# Designing an antibody Fv against an Acuticoccus TIR domain

The target is a TIR domain-containing protein from Acuticoccus, and the binder is an antibody Fv with one heavy chain and one light chain. Every structure here is a model, and every effect on binding is a prediction drawn from such models, not a measurement. Residues are numbered sequentially along each chain shown.

Target sequence: MAVHGVFISSKSKDGGAIDRALRERFSEVYRVGVEFWLVDTARDADQLAAVMRPALSSSDKMFVAALTRDTFSMLSSAARLWLTAPGRGWNERRDGRGLEAGAETPLAFAVAA

Starting design: VH: EVKLVESGGDLVKPGGSLKLSCAASGFTFSDYFMSWVRQTPDKRLEWVATINPGGYRTYYPDSVKGRFTISRDNAKNTLYLQMSSLKSEDTAMYYCARGDERLPFLLAYWGQGTTVTVSS VL: DIELTQSPSSLTVTAGEKVTMSCKSSQSLDRPYDKLTYLTWYQQKPGQPPKLLIYWVSKRYSGVPDRFTGSGSGRDFTLTISSVQAEDLAVYYCQNSDFSYQTFGAGTKLELK

In silico complex, binder last:
Amino acid sequence: MAVHGVFISSKSKDGGAIDRALRERFSEVYRVGVEFWLVDTARDADQLAAVMRPALSSSDKMFVAALTRDTFSMLSSAARLWLTAPGRGWNERRDGRGLEAGAETPLAFAVAA
Amino acid sequence: EVKLVESGGDLVKPGGSLKLSCAASGFTFSDYFMSWVRQTPDKRLEWVATINPGGYRTYYPDSVKGRFTISRDNAKNTLYLQMSSLKSEDTAMYYCARGDERLPFLLAYWGQGTTVTVSS
Amino acid sequence: DIELTQSPSSLTVTAGEKVTMSCKSSQSLDRPYDKLTYLTWYQQKPGQPPKLLIYWVSKRYSGVPDRFTGSGSGRDFTLTISSVQAEDLAVYYCQNSDFSYQTFGAGTKLELK
């Protein structure tokens, strides 16, 4: 499991259509901006991109990267709540067991800022 | 127009090594996921390996992991499968397959195969 | 590891009949946070490599006649041919086409009387 940054730029499709396509394929999606999403998935970047490709045209641009927790953000409270939700894939243990039930990230991250 | 031609199948003894090749033409080879799939004498299909367009990400089932290596040379439009520590259960027709343009995890085009026989 | 069990192993039918064949998975093919099920069907005619028929359980690949219908969810999947044609004589394979764990069923052989 990992939180991915997903950049998609299209001349032929609006961001709402791309957002719907992402939400049709994945359940843990957060739209940060016009062309940028966060997606929590067990898929690697090639797999995520491959699953999205049918929703895009050949001229569309896409960049996908798995994120570590070594990030900085100045985002809305809603975005911070999503990023700190229990069971986020970047909270994954190093043994590669994936998302663990009952692992809860305290809201202290959002409050302590 | 898509053409995939496998070669390098042979008779080898258990524990031996073999390298298969797949010559690709009729498409931009470097844009596609490529796979090896084998069909055993009892007609079962077994996925063997997949490689991404850039050649830096590979996927294997546990049955061949550590024994087989998929690779590609995008300058020569050629896919490879290096096999080592061969076992009798590796006896099969080995197919080279290309991913679909829009659904790259789907095996849309297949070659005619090359036969590998592992016997003492 | 995921096993796919296809039944029956063979069928003999008359042209024009409706045919139904089963593919059962040892585990659910549904994945956390992923809304797609990567169950694929292939057709292999004698002396030919396999040909793609159905993907994502129920979507027909380009050029596949609409008499072919895929259905199912979870662990239980079905391929239906509404009116069998002479050219449908083949072995039909289901596949878990997940990038990480790709497995095939043993096949169902379709024969015509």

The starting design sits on a target surface rich in charge. Heavy-chain Arg57 (CDR-H2) forms salt bridges with the target's Asp44 and Asp46, while heavy-chain Asn52 and Tyr59 hydrogen-bond to Asp46 and Asp44 respectively. Heavy-chain Phe33 (CDR-H1) also lies against Asp46. In CDR-H3, Arg102 and Leu103 meet the target's Pro54, and Pro104 meets Ala50.

The light chain surrounds the target's Arg43. Asp34 (CDR-L1) and Asp98 (CDR-L3) form salt bridges with it, and Tyr38 and Arg31 lie close by, the latter carrying a like charge. Lys35 runs along target residues 23 to 27, Tyr33 reaches Met1, Glu28 and Asp40, and Phe99 covers Gln47 and Ala50.

Each variant below is compared with the parent sequence, the best design so far.

## 1. Heavy-chain E101G and F105L; light-chain Y33T and F99H

The modelled interface deteriorates, and the parent sequence stays as it is. In CDR-H3, residue 101 nearly loses its backbone hydrogen bond to the target's Arg53, although Leu105 now packs against Ala50. Light-chain Thr33 keeps Met1 and the backbone pairing with Ser27 but gives up Glu28 and Asp40, probably because it is much smaller than tyrosine. His99 keeps only a faint contact with Gln47. The four swaps cannot be separated.

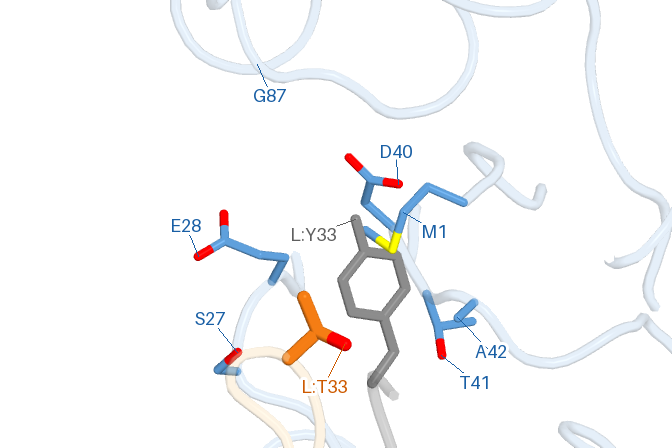
Light-chain Y33T beside the target's Met1, Ser27, Glu28 and Asp40, with the old side chain gray, the new one orange and the target's residues blue. Throughout, dashed lines are the polar contacts of just the one model drawn; the discussion ignores those that don't recur across predictions.

## 2. Heavy-chain F33V; light-chain Y33S, D98K and S100D

This combination makes the modelled interface deteriorate severely, so none of it is kept. The parent's contacts at these positions are Phe33 with Asp46, Tyr33 with the Met1 and Ser27 region, Asp98 with Arg43, and Ser100 with Gln47. The variant has no reliable predicted placement, so there are no new contacts to compare. One likely contributor is D98K, which sets a positive charge where a negative one had faced the target's Arg43.

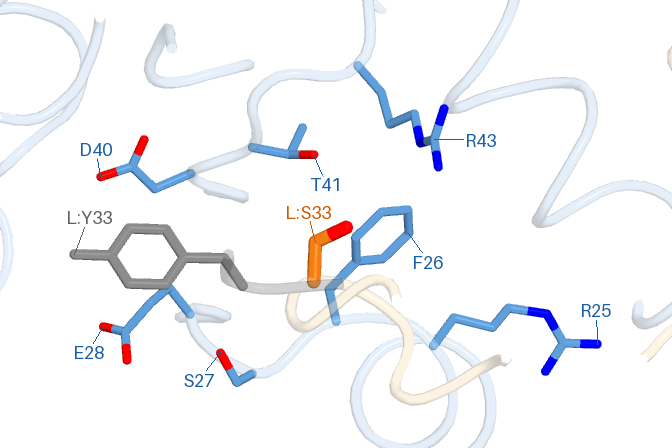
Light-chain Y33S, with the variant laid onto the earlier design's pose, near the target's Ser27, Glu28, Asp40 and Arg43.

## 3. Heavy-chain R102I; light-chain R31S, Y33E and S100N

Here the modelled interface improves, and all four swaps carry forward into the parent sequence. Heavy-chain Ile102 gives up the arginine's hydrogen bonds to the backbone of Pro54 and Leu56 but packs against Arg53 and Pro54. In CDR-L1, Ser31 hydrogen-bonds to the target's Arg43 where an arginine had stood, and Glu33 lies against Ala42 and Arg43 while its backbone bonds to Thr41. Asn100 keeps the hydrogen bond to Gln47. A plausible reason is charge: two of the swaps make the binder less positive around Arg43. No single swap can claim the gain.

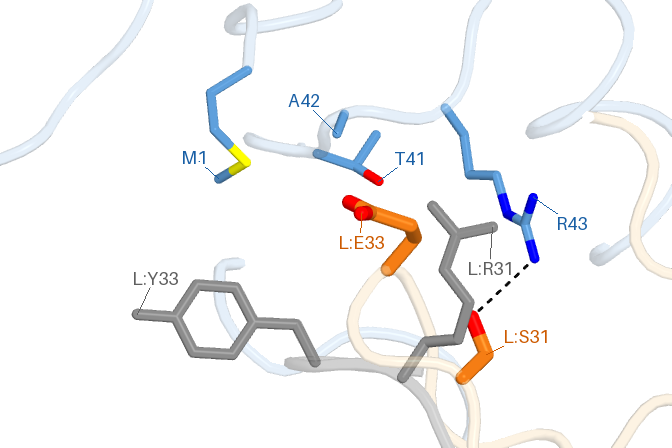
Light-chain Y33E and R31S, with the old binder laid onto the new pose, near the target's Met1, Thr41, Ala42 and Arg43.

## 4. Light-chain D98W

Changing this one CDR-L3 residue causes a severe predicted deterioration of the interface, and the parent sequence is unchanged. Asp98 forms a salt bridge with the target's Arg43. Tryptophan is large and carries no charge, so it cannot replace that salt bridge, which probably explains much of the loss. The model no longer settles on a dependable pose. Because the swap stands alone, the effect belongs to this position.

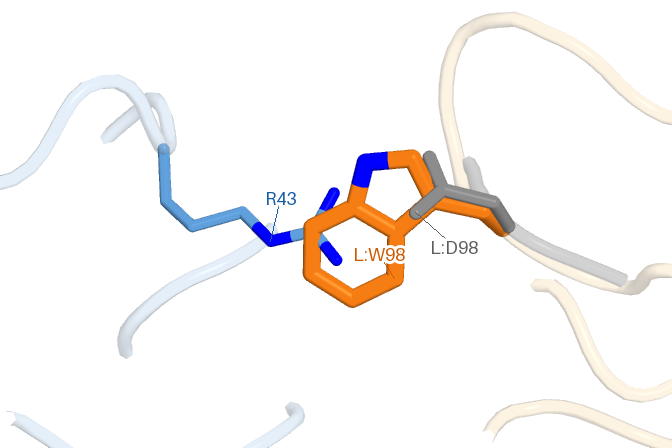
Light-chain D98W, with the variant laid onto the earlier design's pose, beside the target's Arg43.

## 5. Heavy-chain Y59L, E101G and L103V; light-chain F99S

The modelled interface deteriorates severely, and the swaps are dropped. In the parent, Tyr59 hydrogen-bonds to and packs against the target's Asp44, Leu103 covers Pro54, and Phe99 covers Gln47 and Ala50; Glu101 has no lasting contact. With the variant, the binder's position on the target becomes uncertain. All four swaps shrink the side chain, so lost coverage is a reasonable inference, but their shares remain unknown.

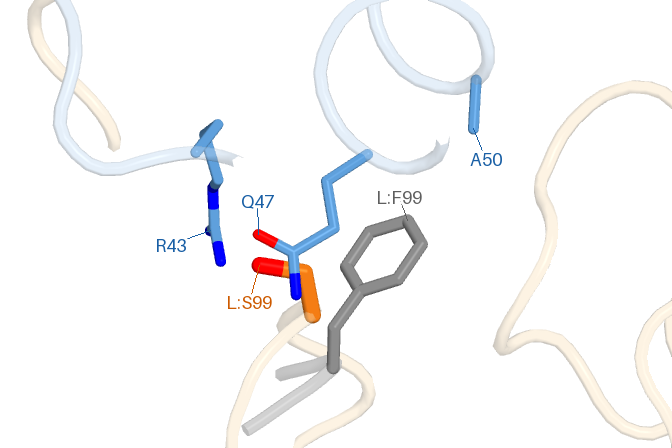
Light-chain F99S, with the variant laid onto the earlier design's pose, near the target's Arg43, Gln47 and Ala50.

## 6. Heavy-chain F33Y and L103F; light-chain E33W and F99M

Despite some new contacts, the modelled interface deteriorates and the parent sequence stands. Heavy-chain Tyr33 gains a hydrogen bond to the target's Asp46, and Phe103 touches Ala50 as well as Pro54. Light-chain Trp33 keeps its backbone bond to Thr41 and reaches Met1, but leaves Arg43. Met99 moves from Ala50 to Arg43 while holding Gln47, and heavy-chain Ile102 loses Arg53. Removing the negative charge of Glu33 near Arg43 may contribute, though the group hides which swap matters.

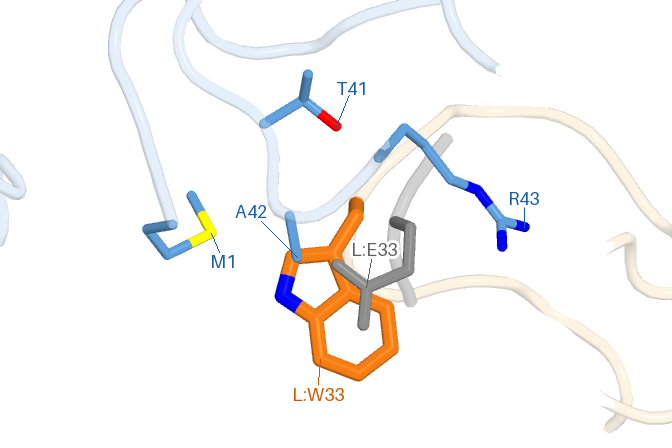
Light-chain E33W near the target's Met1, Thr41, Ala42 and Arg43.

## 7. Heavy-chain L103F; light-chain S31R, Y38F and F99A

Predicted binding suffers again: the modelled interface deteriorates, and nothing is carried forward. Heavy-chain Phe103 exchanges Pro54 for Ala50. Light-chain Arg31 replaces a hydrogen bond to the target's Arg43 with a nearby like charge, a likely source of repulsion. Phe38 still packs against Arg43, while Ala99 keeps Gln47 and loses Ala50. Around them, Glu33 drops Arg43 and its backbone bond to Thr41, and Lys35 loses its backbone pairing with Arg25. The swaps share the result.

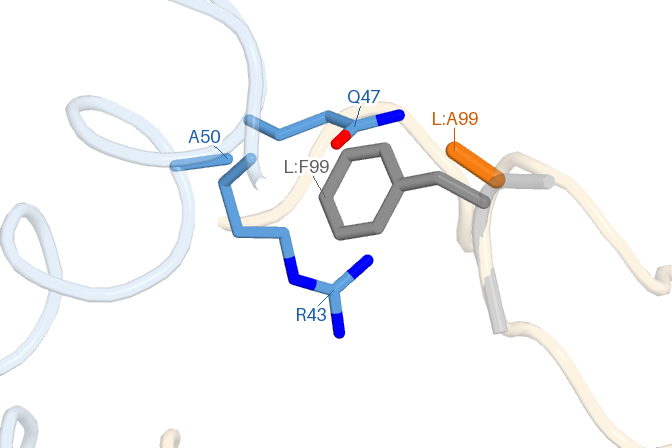
Light-chain F99A near the target's Arg43, Gln47 and Ala50.

## 8. Heavy-chain L107P

With this single CDR-H3 swap the modelled interface improves, and proline at 107 joins the parent sequence. Residue 107 has no lasting contact with the target before or after. Its neighbors do change: Pro104 now reaches Arg53, and Phe105 packs against Asp46 and Gln47. In exchange, Ile102 leaves Arg53 and Leu103 leaves Pro54. Proline is stiffer than leucine, so it may favor a different loop shape, but the contacts alone do not prove this.

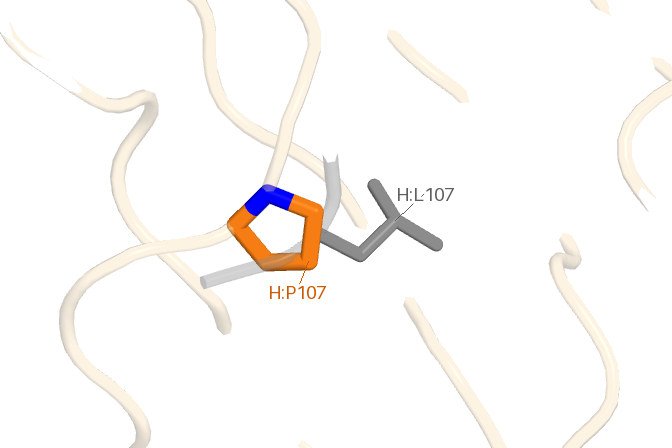
Heavy-chain L107P, where no target residue is close enough to be drawn.

## 9. Heavy-chain F33L and N52K; light-chain E33V and K35T

This variant sees the modelled interface deteriorate severely, leaving the parent sequence in place. Heavy-chain Lys52 gains salt bridges with the target's Asp44 and Asp46. Yet Arg57 loses its salt bridge with Asp46, Tyr59 loses its hydrogen bond to Asp44, and Leu33 loses Asp46. The new lysine may simply compete with Arg57 for the same acidic residues. On the light chain, Thr35 gives up Arg23 and Ser27, while Val33 stays near Arg43. The separate effects are unresolved.

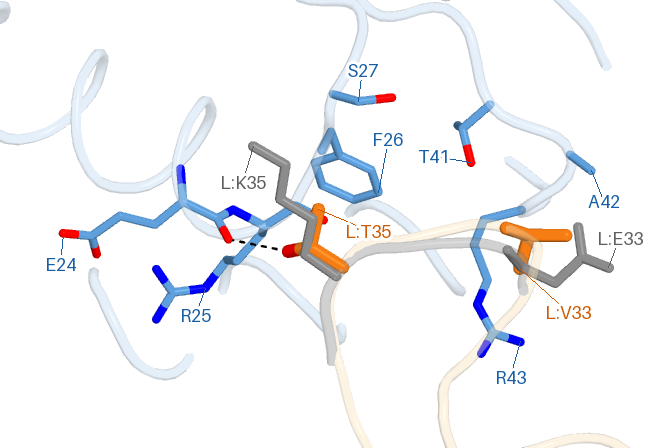
Light-chain K35T and E33V near the target's Glu24, Arg25, Phe26, Thr41 and Arg43.

## 10. Heavy-chain E101F and F105S; light-chain S31R and D34Q

The modelled interface deteriorates severely, and all four swaps are set aside. Heavy-chain Phe101 packs against the target's Arg53 and Ser58 in place of a backbone hydrogen bond to Arg53, and Ser105 loses Asp46, Gln47 and Ala50. Light-chain Arg31 again brings a like charge to Arg43. Gln34 still hydrogen-bonds to Arg43, but being neutral it cannot keep aspartate's salt bridge, a likely cost. The group does not reveal which loss weighs most.

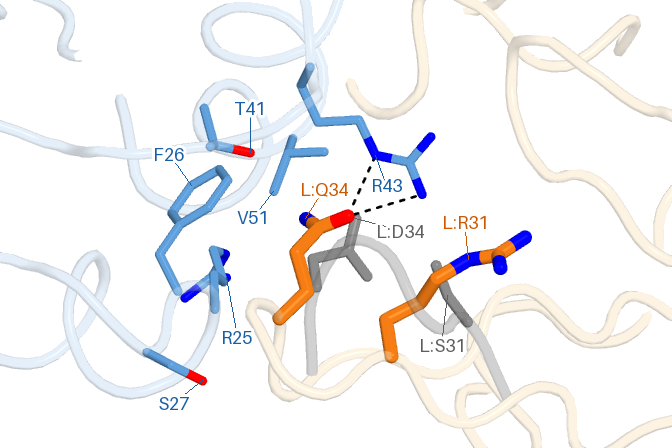
Light-chain D34Q and S31R near the target's Phe26, Ser27, Thr41 and Arg43.

## 11. Light-chain L36W

On its own, this CDR-L1 swap makes the modelled interface deteriorate, so leucine stays. Leu36 packs against the target's Arg25 and Val51; Trp36 keeps Arg25 but loses Val51. Nearby, Lys35 loses Phe26 and Trp56 loses Arg25. The likely reason is size, with tryptophan too bulky for a spot that leucine fills.

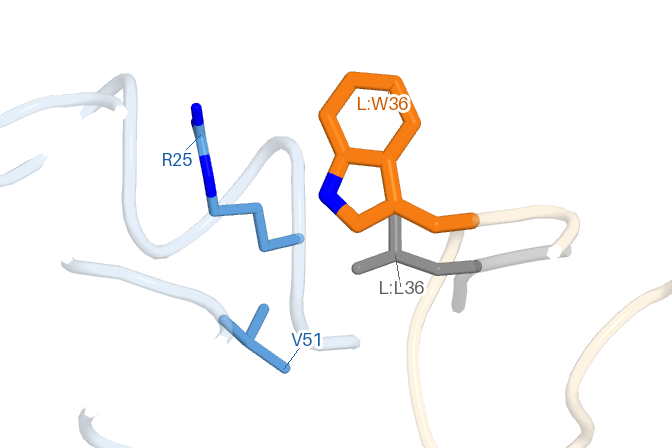
Light-chain L36W beside the target's Arg25 and Val51.

## 12. Heavy-chain F33Q and P104G; light-chain Y55L and W56F

Together these swaps bring a severe deterioration of the modelled interface, and the parent sequence is kept. All four positions lose their lasting target contacts: Phe33 with Asp46, Pro104 with Ala50 and Arg53, framework Tyr55 with Pro54, and Trp56 (CDR-L2) with Arg25, Val51 and Pro54. Glu33 gains a hydrogen bond to the backbone of Ala42. Each new side chain is smaller than the old one, which probably leaves the surface less covered. The individual costs cannot be told apart here.

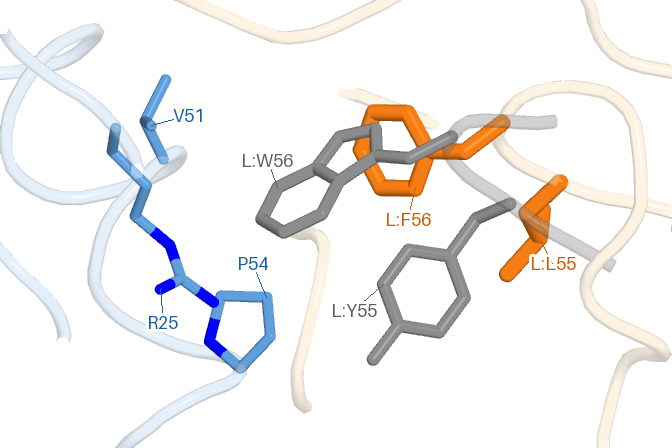
Light-chain W56F and Y55L near the target's Arg25, Val51 and Pro54.

## 13. Heavy-chain Y59R

Arginine at this CDR-H2 position leads to severe deterioration of the modelled interface, and tyrosine remains. Tyr59 hydrogen-bonds to the target's Asp44 and packs against Asp44 and Gln47. Arg59 forms a salt bridge with Asp44 and still touches Gln47. On charge alone that looks favorable, so the contacts do not explain the size of the loss. The swap is alone, however, so the preference for tyrosine over arginine is clear in the prediction.

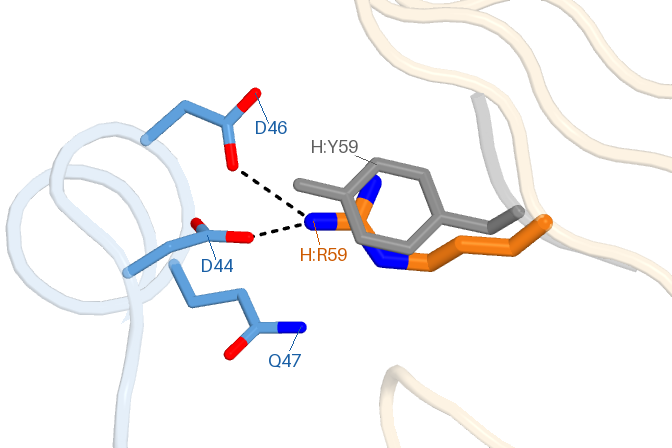
Heavy-chain Y59R near the target's Asp44, Asp46 and Gln47.

## 14. Heavy-chain G54N and I102R; light-chain E33S and K35A

The modelled interface deteriorates, and no swap is retained. Heavy-chain Arg102 recovers hydrogen bonds to the backbone of the target's Pro54 and Leu56, while Asn54 touches nothing. Light-chain Ser33 stays by Arg43, and its backbone bonds to Thr41. Ala35 keeps its backbone pairing with Arg25 but loses the lysine's hydrogen bond to the backbone of Arg23 and its contacts with Glu24, Phe26 and Ser27. Losing a positive charge near Glu24 probably hurts. The whole pose also shifts, which blurs any finer reading.

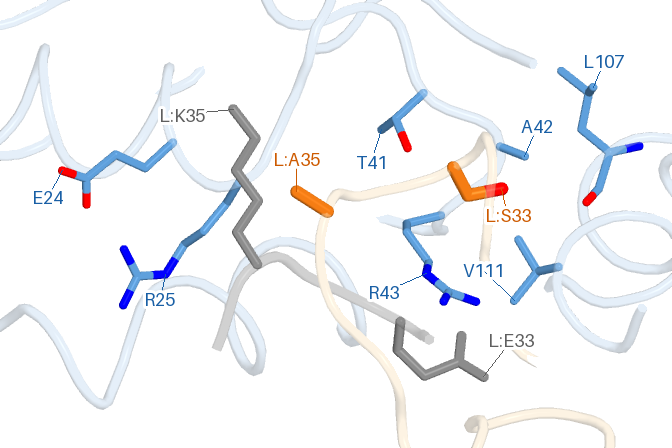
Light-chain K35A and E33S near the target's Glu24, Arg25, Thr41, Ala42 and Arg43.

## 15. Heavy-chain N52V and Y59F; light-chain K35L and Y55R

For this group the modelled interface deteriorates severely, and the parent sequence does not change. The parent uses Asn52 and Tyr59 to hydrogen-bond to the target's Asp46 and Asp44, Lys35 to hold the stretch from Arg23 to Ser27, and Tyr55 to cover Pro54. The variant's pose is too uncertain to show what replaces them. Three of the swaps remove polar groups, a plausible reason on such a charged surface, but the blame cannot be divided.

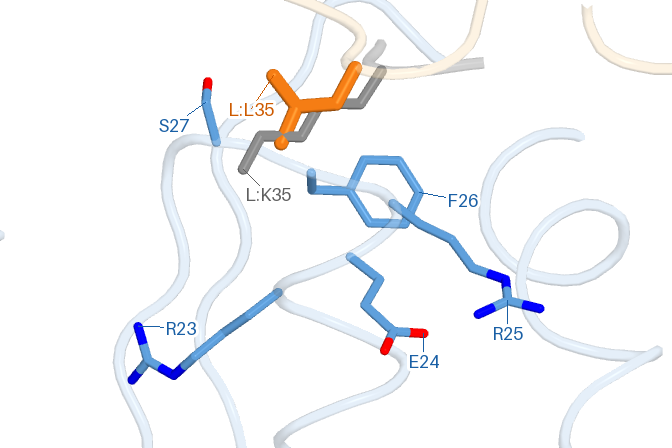
Light-chain K35L near the target's Arg23, Glu24, Arg25, Phe26 and Ser27.

## 16. Light-chain Y55M

Methionine at this framework position makes the modelled interface deteriorate severely, so tyrosine stays. Tyr55 packs against the target's Pro54; Met55 makes no lasting contact, and neighboring Trp56 loses Arg25. Aromatic rings pack well against proline, and losing one is the likely reason. As a lone swap, it shows that a residue outside the CDRs can matter greatly to the prediction.

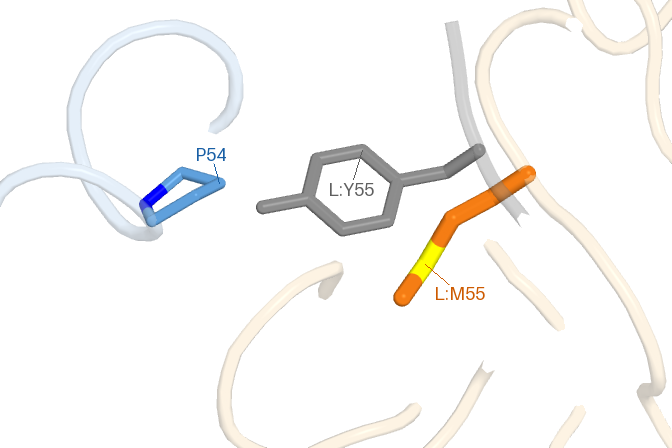
Light-chain Y55M beside the target's Pro54.

## 17. Heavy-chain Y32F and G54Y; light-chain K59N and Y101D

The modelled interface holds essentially steady, and the parent sequence is left as it was. None of the four positions has a lasting target contact before or after the swaps, which fits the flat result. Opposing small effects could still cancel within the group.

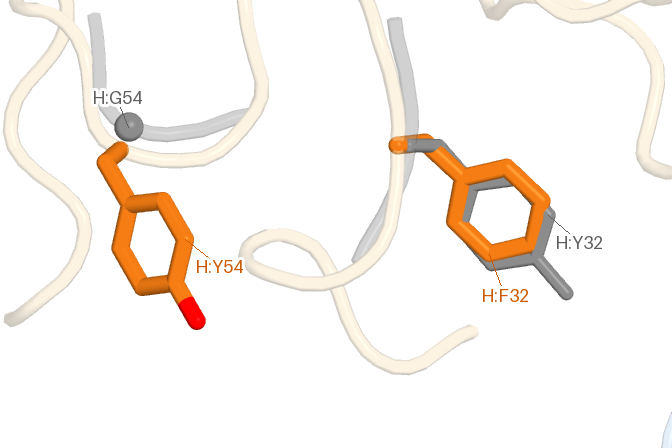
Heavy-chain Y32F and G54Y, where no target residue is close enough to be drawn.

## The resulting design

The best design is the parent sequence established by L107P. It differs from the start by heavy-chain R102I and L107P and light-chain R31S, Y33E and S100N, and its interface is predicted to be far better than the starting one.

Final design: VH: EVKLVESGGDLVKPGGSLKLSCAASGFTFSDYFMSWVRQTPDKRLEWVATINPGGYRTYYPDSVKGRFTISRDNAKNTLYLQMSSLKSEDTAMYYCARGDEILPFLPAYWGQGTTVTVSS VL: DIELTQSPSSLTVTAGEKVTMSCKSSQSLDSPEDKLTYLTWYQQKPGQPPKLLIYWVSKRYSGVPDRFTGSGSGRDFTLTISSVQAEDLAVYYCQNSDFNYQTFGAGTKLELK

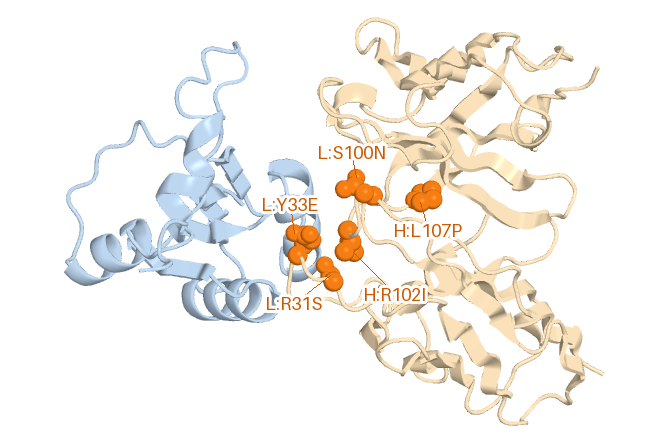
The whole final complex, with the target pale blue, the binder pale orange and the side chains that differ from the start shown as orange spheres.

## What this target wants from a binder

The predictions favor matching the target's charges. Around Arg43, they favor a negative side chain at light-chain 98, where tryptophan alone is severely costly. Aspartate at 34 and glutamate at 33 fit the same pattern, and arginine at 31 is best avoided, though these three were only tested in groups.

Facing Asp44 and Asp46, the predictions favor keeping heavy-chain Tyr59; even arginine, with its salt bridge, does far worse. Arg57 holds both acids and was never varied. Asn52 and Phe33 appear only in losing groups when changed, so their importance is likely but unproven.

Along Arg25, Val51 and Pro54, the light chain needs well-fitted packing: tyrosine at 55 and leucine rather than tryptophan at 36. Trp56, Phe99 and the long, positive Lys35 also look worth keeping, with the doubt that comes from grouped swaps.

In CDR-H3, proline at 107 helps without touching the target, so a residue's lack of contact does not make it irrelevant. Phe105 and Pro104 then cover the surface from Asp46 to Arg53, and changing either has only been seen in losing groups.